Changing a minibinder against Equus guanylate-binding protein 3

The target was guanylate-binding protein 3 from Equus: MVQIQPIMGHEKGFMEHSIQFDKPVLRNMYMDLLKMKEEAEACLLRKDNLPSYAEEQLAEERAKREEAEREKELLEQKCKELQQKLDNQERVLKQLQAEMEEKMRNELRERDEKIQKLEAQMKTLLEEKENTKNDCTSKKKKNKDKENPSKPSLWFLILEAINRFLILITKYLCSE

The starting binder was: SKNMKKMIAIIQILADLVKELLDTIDEEEKTDDDKKKKKLRKKMIKLLMKIIKQYKKLIKVMKKLIKEKKKNS

Here is the predicted structure of the unmutated complex.
Amino acid sequence: MVQIQPIMGHEKGFMEHSIQFDKPVLRNMYMDLLKMKEEAEACLLRKDNLPSYAEEQLAEERAKREEAEREKELLEQKCKELQQKLDNQERVLKQLQAEMEEKMRNELRERDEKIQKLEAQMKTLLEEKENTKNDCTSKKKKNKDKENPSKPSLWFLILEAINRFLILITKYLCSE
Amino acid sequence: SKNMKKMIAIIQILADLVKELLDTIDEEEKTDDDKKKKKLRKKMIKLLMKIIKQYKKLIKVMKKLIKEKKKNS
């Protein structure tokens, strides 16, 4: 099921959410990374223990060489595409992090203002005498267009696809 | 190969980060304190950013390895 329905009531705070952390996908990513590591370690160990077969060299078949070159070009192009997707994910994540930090600062500021307001109200009520200090009340400014553009629902699908492709690259690097 | 060892090291770092993210998600689910939940979600975002950075490094190393492997055909 891939339908995404934005919704609905314009309650603030309803629009943005927030990366949804999908534990089953993350567990699969973890297991895939462990398998990838084991394959790479076995490959490295095997190459270190073999006597050098590198000398059987010589061109034996030009058709095989041309096919390998095409396969290499396809892998390089795909790596470039994945890099661009990761750069975009990083940019959106940084933007989300900055928005969360700003919301947290505003919430703390509002809480501090409420506390100072209550303290001033209690002083006025008791009114024993003034401990005059410079009471500064400052207004908050707000200057946000609340237009959250992207939904992060694809975050882990992209990372999972990257993991599957990296497994293919690992097998390519470990093959003859 | 030096780049192959570097690839393995980055994969290990990635696995460790994903495991830590899973553990942090579990902790966030068990915590009832709203302040702690917000702190844990901030950590989860930070971990995800580290994971993305390591994937970018891994792809760069794999690109080098792809070029190296082709040299000997």

All structures and outcomes here were computed rather than measured, with each effect judged by comparing predicted interfaces.

Step 1. We began with K5L and M49Y. Lys5, in the binder's first helix, rested on the target's Leu44, while Met49, in the second, lay against the target's Leu93, Lys94 and Gln97. With both changes in, predicted affinity held about level, so neither was kept. Leu5 still met Leu44. Tyr49 kept Leu93 and hydrogen-bonded to Glu90 but left Lys94 and Gln97, perhaps an even trade.

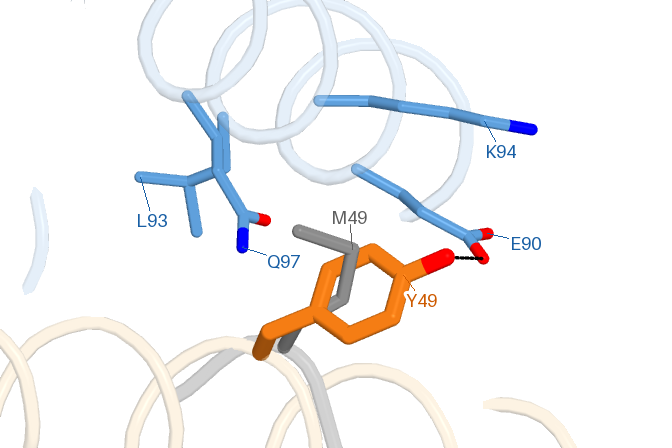
M49Y beside target Glu90, Leu93, Lys94 and Gln97, with the old side chain gray, the new one orange and the target's residues blue. Each close-up shows one of several predicted models, with close polar atoms joined by dashes; the text goes by what most predictions agree on, which may be fewer bonds.

Step 2. Next came L14N and Y55F. The binder's Leu14 touched the target's Leu33, and Tyr55 sat among the target's Met29, Leu86, Leu159, Ile162 and Leu166, hydrogen-bonding to Asn163. Binding was expected to stay level with the working design, which we retained. Asn14 still reached Leu33. Phe55 lost the hydrogen bond, along with Leu159 and Ile162, which suggested that the ring mattered more than its hydroxyl.

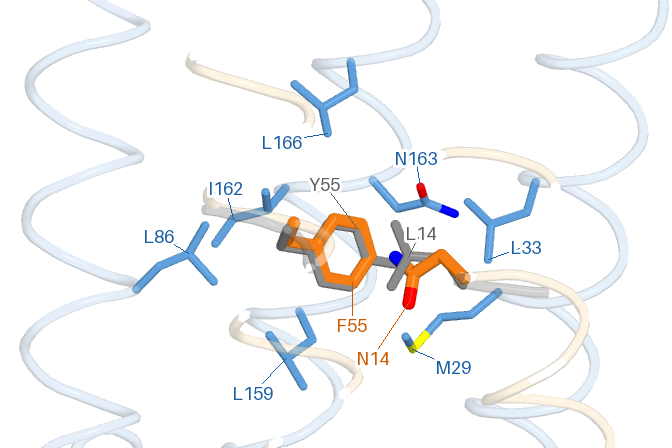
Y55F and L14N with target Met29, Leu33, Leu86, Leu159, Ile162, Asn163 and Leu166.

Step 3. K19R was paired with K38A. The binder's Lys19 leaned on the target's Tyr30, and Lys38 formed a salt bridge with the target's Glu107. The pair probably left predicted binding just as tight, and was set aside. Arg19 stayed on Tyr30, while Ala38 only grazed the target's Met104. The salt bridge seemed dispensable, as exposed ones often are.

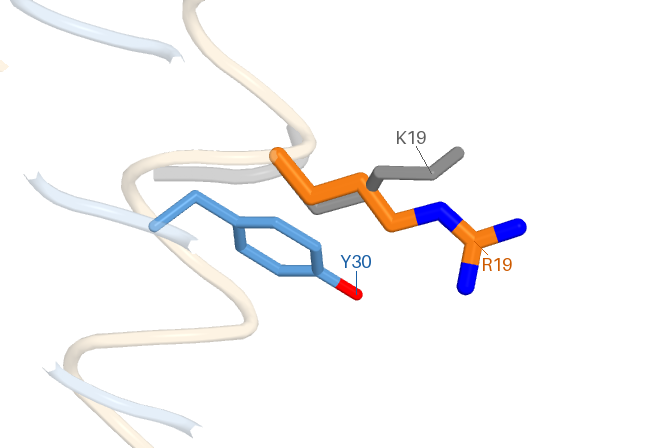
K19R next to target Tyr30.

Step 4. Here K19R came alone, again replacing the lysine beside the target's Tyr30. With it included, the binder was predicted to track the working design closely, and lysine stayed. Arginine made the same contact, presumably because either long side chain can lie along an aromatic ring.

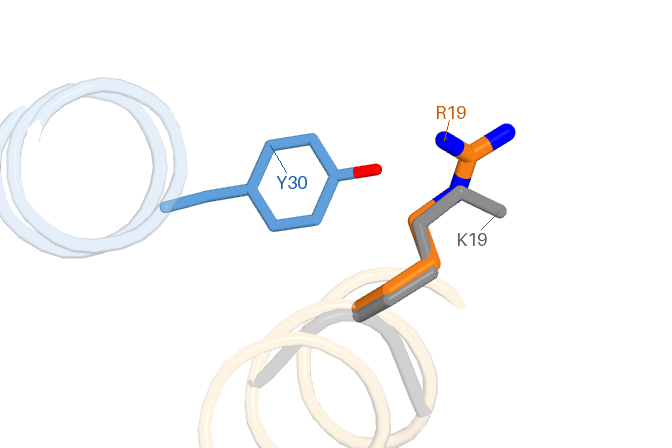
K19R, made alone, with target Tyr30.

Step 5. I11V and L14V shortened neighbors on the first helix. Ile11 touched the target's Leu33, Met36 and Lys37, and Leu14 shared Leu33. Predicted binding afterward was reduced, tentatively, and we dropped the pair. The valines kept the same partners, so the contacts alone didn't explain it. Smaller side chains may have fitted less snugly, and valine is a poorer helix former, but neither change could be singled out.

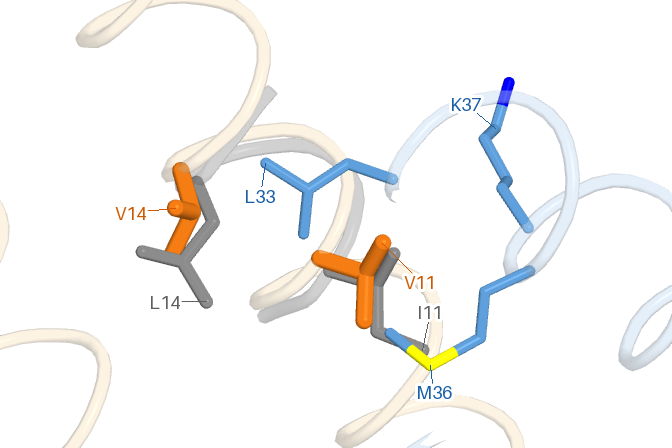
I11V and L14V facing target Leu33, Met36 and Lys37.

Step 6. On the second helix we tried K53R and I66V. Lys53 touched the target's Glu90, and Ile66 lay among the target's Lys72, Glu76, Ile169 and Tyr172. Against the working design, the binder was predicted to be about unchanged, so we kept neither. Arg53 formed a salt bridge with Glu90 but also approached the positively charged Lys94, while Val66 retained only Lys72 and Tyr172. Gains and losses may have cancelled.

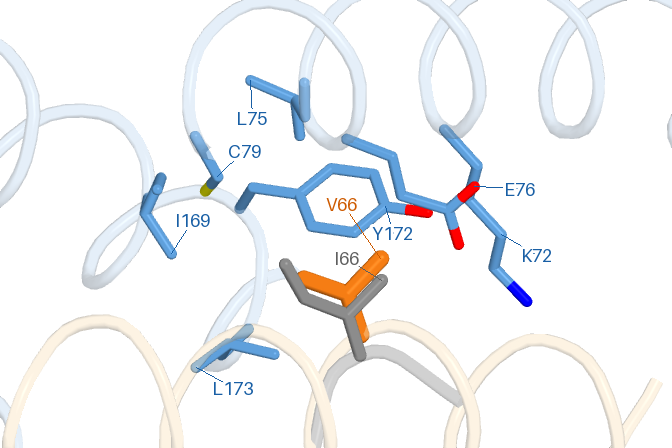
I66V among target Lys72, Leu75, Glu76, Cys79, Ile169, Tyr172 and Leu173.

Step 7. L22N replaced a first-helix leucine that lay across the target's Lys23, Leu26 and Arg27. When it went in, predicted affinity fell, and the leucine stayed. Asn22 reached only Leu26. Lysine and arginine have hydrocarbon stems beneath their charged tips, and leucine probably covered these in a way that a short, polar amide could not.

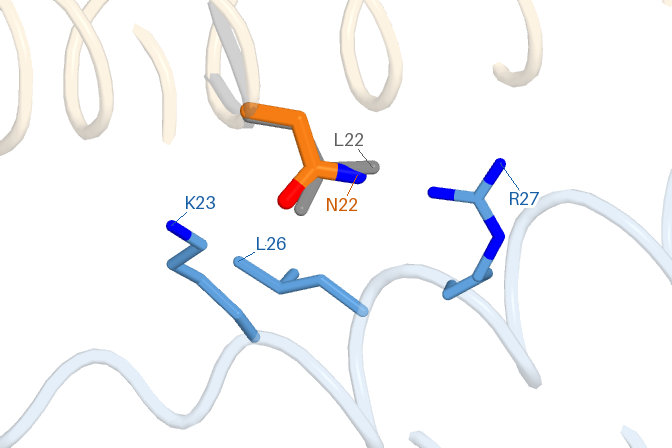
L22N with target Lys23, Leu26 and Arg27.

Step 8. K38M returned us to the second-helix lysine that paired with the target's Glu107. Binding was expected to increase, and this variant became the working design. Met38 gave up the salt bridge and lightly brushed the target's Met100 and Met104. Since alanine here had brought no predicted gain in step 3, a longer nonpolar side chain may have been what suited those methionines. The contact was faint, though, and shifts elsewhere, such as the binder's Leu48 meeting the target's Trp155, may have contributed.

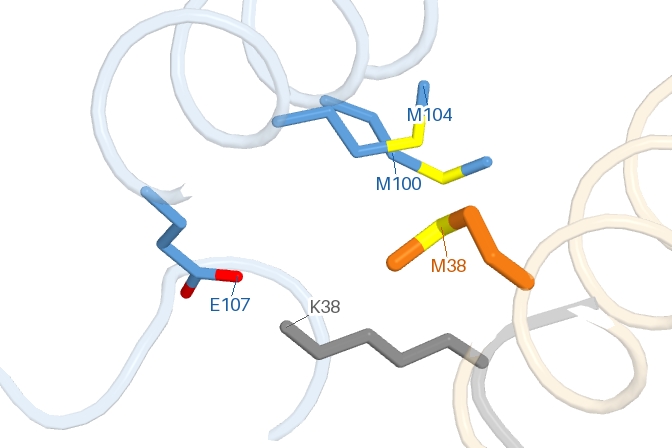
K38M near target Met100, Met104 and Glu107.

Step 9. I52H changed the middle of the second helix, where Ile52 nestled against the target's Leu86, Glu90 and Trp155. It probably left the binder holding less tightly, by the prediction, so we discarded it. His52 kept Leu86 and Trp155 but lost Glu90. A flat, polar ring was likely a poorer match for this largely hydrophobic spot.

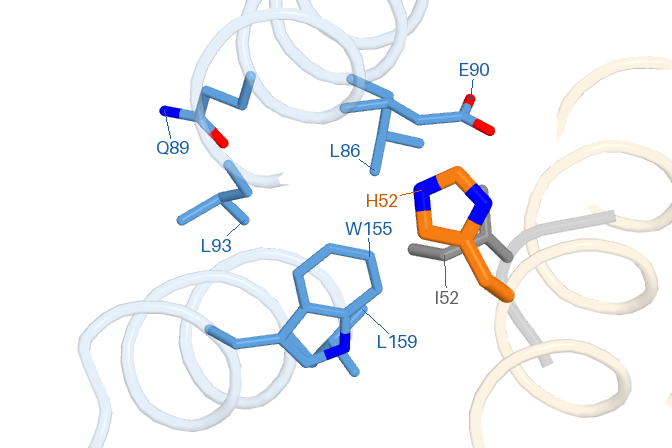
I52H among target Leu86, Gln89, Glu90, Leu93, Trp155 and Leu159.

Step 10. I52F replaced that same isoleucine, together with K70I near the binder's end, where Lys70 touched the target's Lys72. Carrying both, the binder was predicted to underperform the working design, and neither went forward. Yet Phe52 kept the old partners and added the target's Gln89, Leu93 and Leu159, while Ile70 added Ala68. More contact evidently needn't mean a better fit. The ring may have been too bulky, although K70I could also have been responsible.

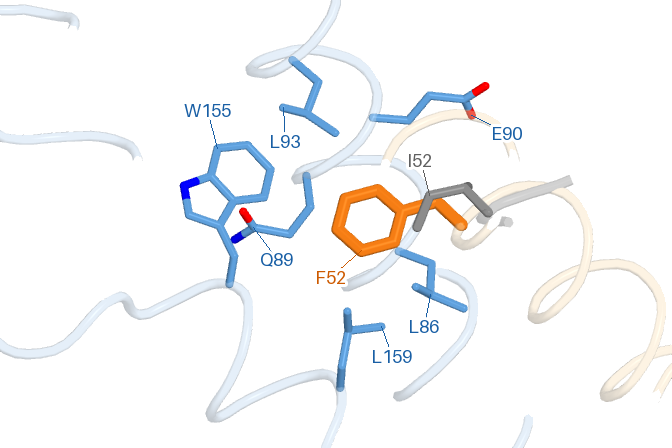
I52F with target Leu86, Gln89, Glu90, Leu93, Trp155 and Leu159.

Step 11. I52N put a small amide in place of the isoleucine touching the target's Leu86, Glu90 and Trp155. Predicted binding afterward was sharply reduced, and isoleucine remained. Asn52 hydrogen-bonded to the target's Gln89 and the backbone of Leu86, but the hydrophobic packing was gone. Taken together, the substitutions here suggested a site that preferred a nonpolar side chain of about isoleucine's size and shape.

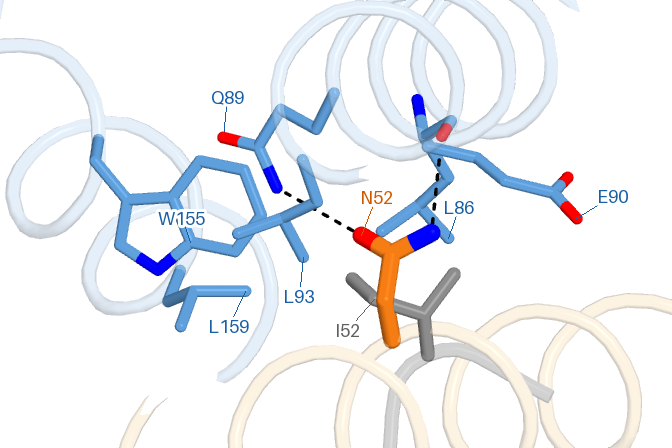
I52N with target Leu86, Gln89, Glu90, Leu93, Trp155 and Leu159.

Step 12. We then combined A15L and K70A. The binder's Ala15 sat against the target's Tyr30, and Lys70 against the target's Lys72. The pair was predicted to leave binding much as it was, and wasn't adopted. Ala70 still touched Lys72, and Leu15 extended to Leu33 and Leu34. Nearby, however, the binder's Gln12 lost its packing against Lys37 and Lys19 left Tyr30, so the leucine may simply have displaced its neighbors.

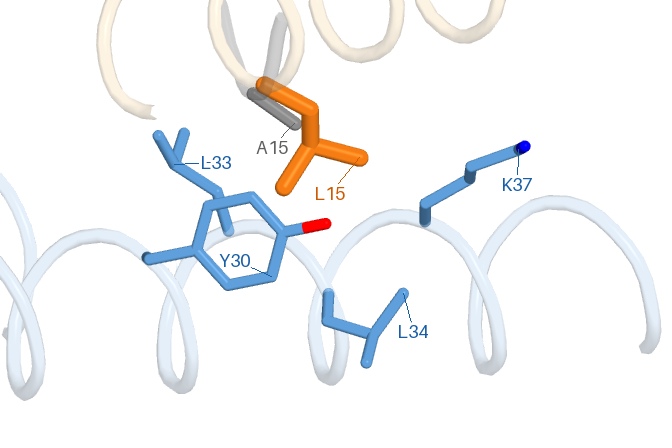
A15L beside target Tyr30, Leu33, Leu34 and Lys37.

Step 13. N72W altered the binder's next-to-last residue, an asparagine that only skimmed the target's Arg62. With tryptophan in, predicted affinity held, and the working design stood. Trp72 found no lasting partner on the target. A large hydrophobic ring presumably had little to offer where nothing buried it.

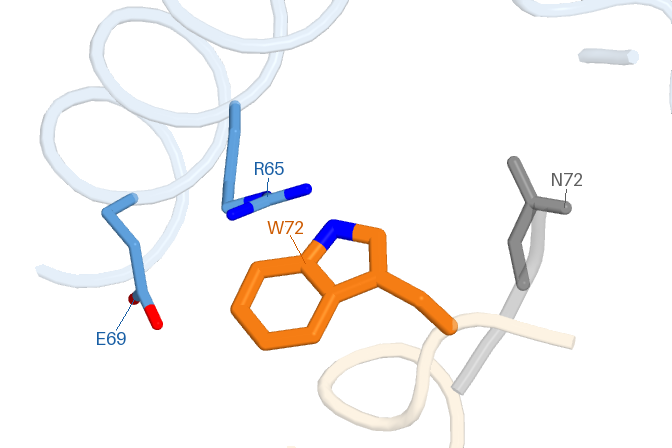
N72W near target Arg65 and Glu69, with the old binder superimposed on the new pose.

Step 14. K19Q came with D34S. The binder's Lys19 lay on the target's Tyr30, while Asp34, in the second helix, made no consistent contact with the target. Binding was expected to stay level, and we kept neither change. Gln19 still met Tyr30, and Ser34 remained out of contact. With lysine, arginine and glutamine all tolerated, position 19 didn't appear to need a charge.

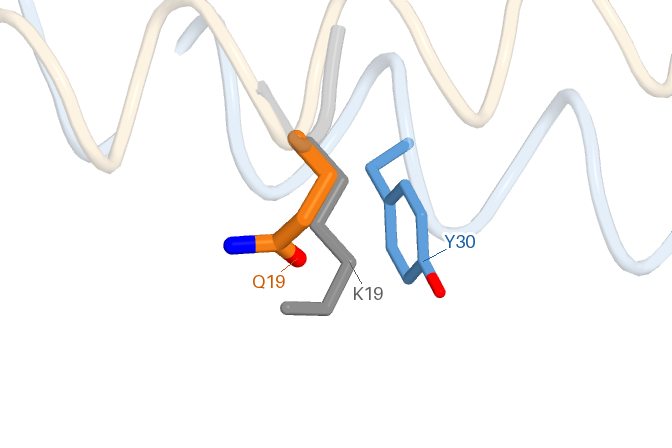
K19Q against target Tyr30.

Step 15. K42M was combined with K70A. The binder's Lys42, a helical turn from Met38, touched the target's Met104, and Lys70 touched the target's Lys72. The pair probably left the binder gripping more tightly, according to the model, and both changes entered the working design. Met42 spread across the target's Met100, Glu101 and Met104, plausibly extending the nonpolar patch beside Met38. Ala70 kept its contact with Lys72 without placing a like charge there. K70A had brought no predicted gain alongside A15L, which hinted at Met42, but neither change was tested alone.

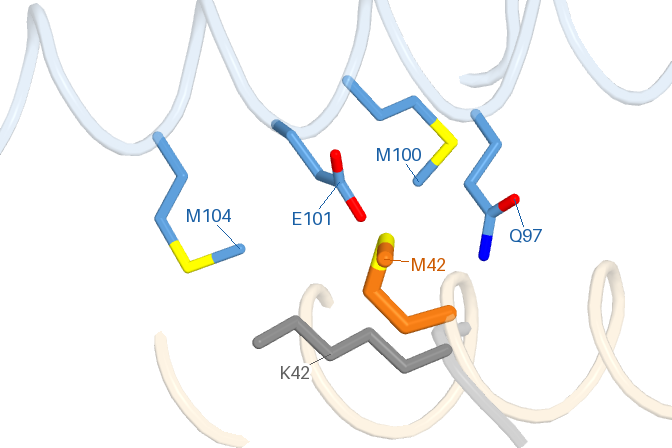
K42M with target Gln97, Met100, Glu101 and Met104.

Step 16. K5R and M7A changed the start of the first helix. Lys5 rested on the target's Leu44, and Met7 made glancing contact with the target's Ala40, Thr170 and Leu173. With these included, the binder was predicted to fall behind the working design, so they were dropped. Arg5 kept Leu44 and gained a salt bridge to the target's Asp48, while Ala7 lost touch with the target. Met7 may have filled more useful space than its light contacts implied, though the two effects weren't separated.

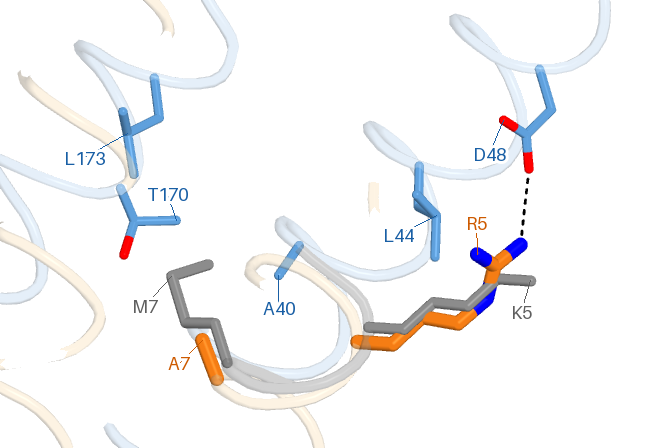
K5R and M7A with target Ala40, Leu44, Asp48, Thr170 and Leu173.

Step 17. L48A trimmed a second-helix leucine lodged among the target's Phe21, Leu93, Trp155 and Phe156. Predicted binding afterward was greatly reduced, and the leucine stayed. Ala48 no longer reached Phe156. Its binder neighbors lost contacts too, Ile45 with Phe21 and Ile52 with Trp155. Removing the leucine likely left a hollow in this aromatic cluster and loosened the packing around it.

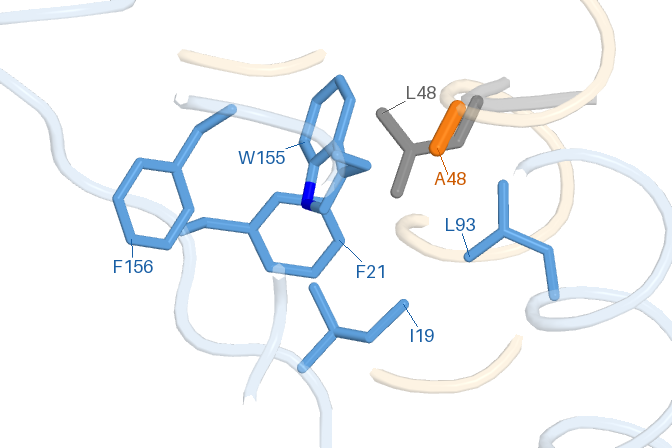
L48A among target Ile19, Phe21, Leu93, Trp155 and Phe156.

The best design overall was the one from step 15, carrying K38M, K42M and K70A. Its interface was modelled with confidence, and it was predicted to bind far better than the starting binder.

Its sequence was: SKNMKKMIAIIQILADLVKELLDTIDEEEKTDDDKKKMKLRMKMIKLLMKIIKQYKKLIKVMKKLIKEKAKNS

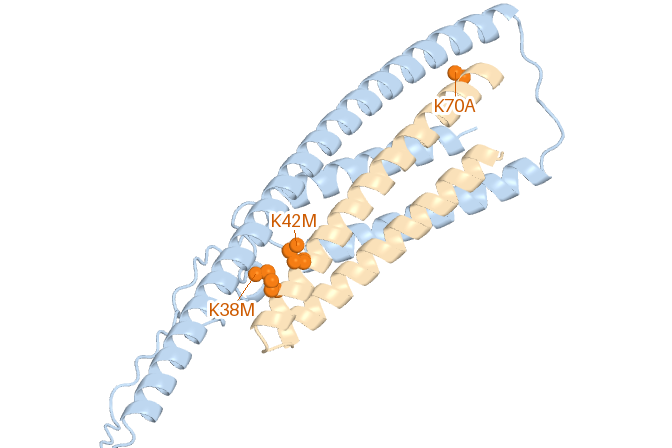
The whole final complex, with the target pale blue, the binder pale orange and the side chains that differ from the start as orange spheres.

So what did this target want? The predictions favored well-fitted hydrophobic side chains along both binder helices. The clearest cases were Leu48, against the target's Phe21, Leu93, Trp155 and Phe156, and Ile52, against Leu86 and Trp155. On the first helix they favored Leu22 across the target's Lys23, Leu26 and Arg27, and keeping Ile11 and Leu14 over a pair of valines by Leu33. Facing the target's Met100 and Met104, they preferred methionine to lysine at binder position 38, and probably at 42. An aromatic ring stayed at 55 throughout, its hydroxyl apparently optional, while 19 accepted several long polar side chains. The binder's Asp26 and Glu29 paired with the target's Lys23, and its Lys56 with Asp87 and Glu90, but those salt bridges went untested.

The predictions argued against shrinking Leu48, putting polar residues at 22 or 52, and, less certainly, enlarging Ile52 or trimming Met7. New hydrogen bonds and salt bridges came with no predicted gain, and neither did bulk at the binder's tip. What they favored was preserving the hydrophobic core and extending it onto the target's neighboring methionines.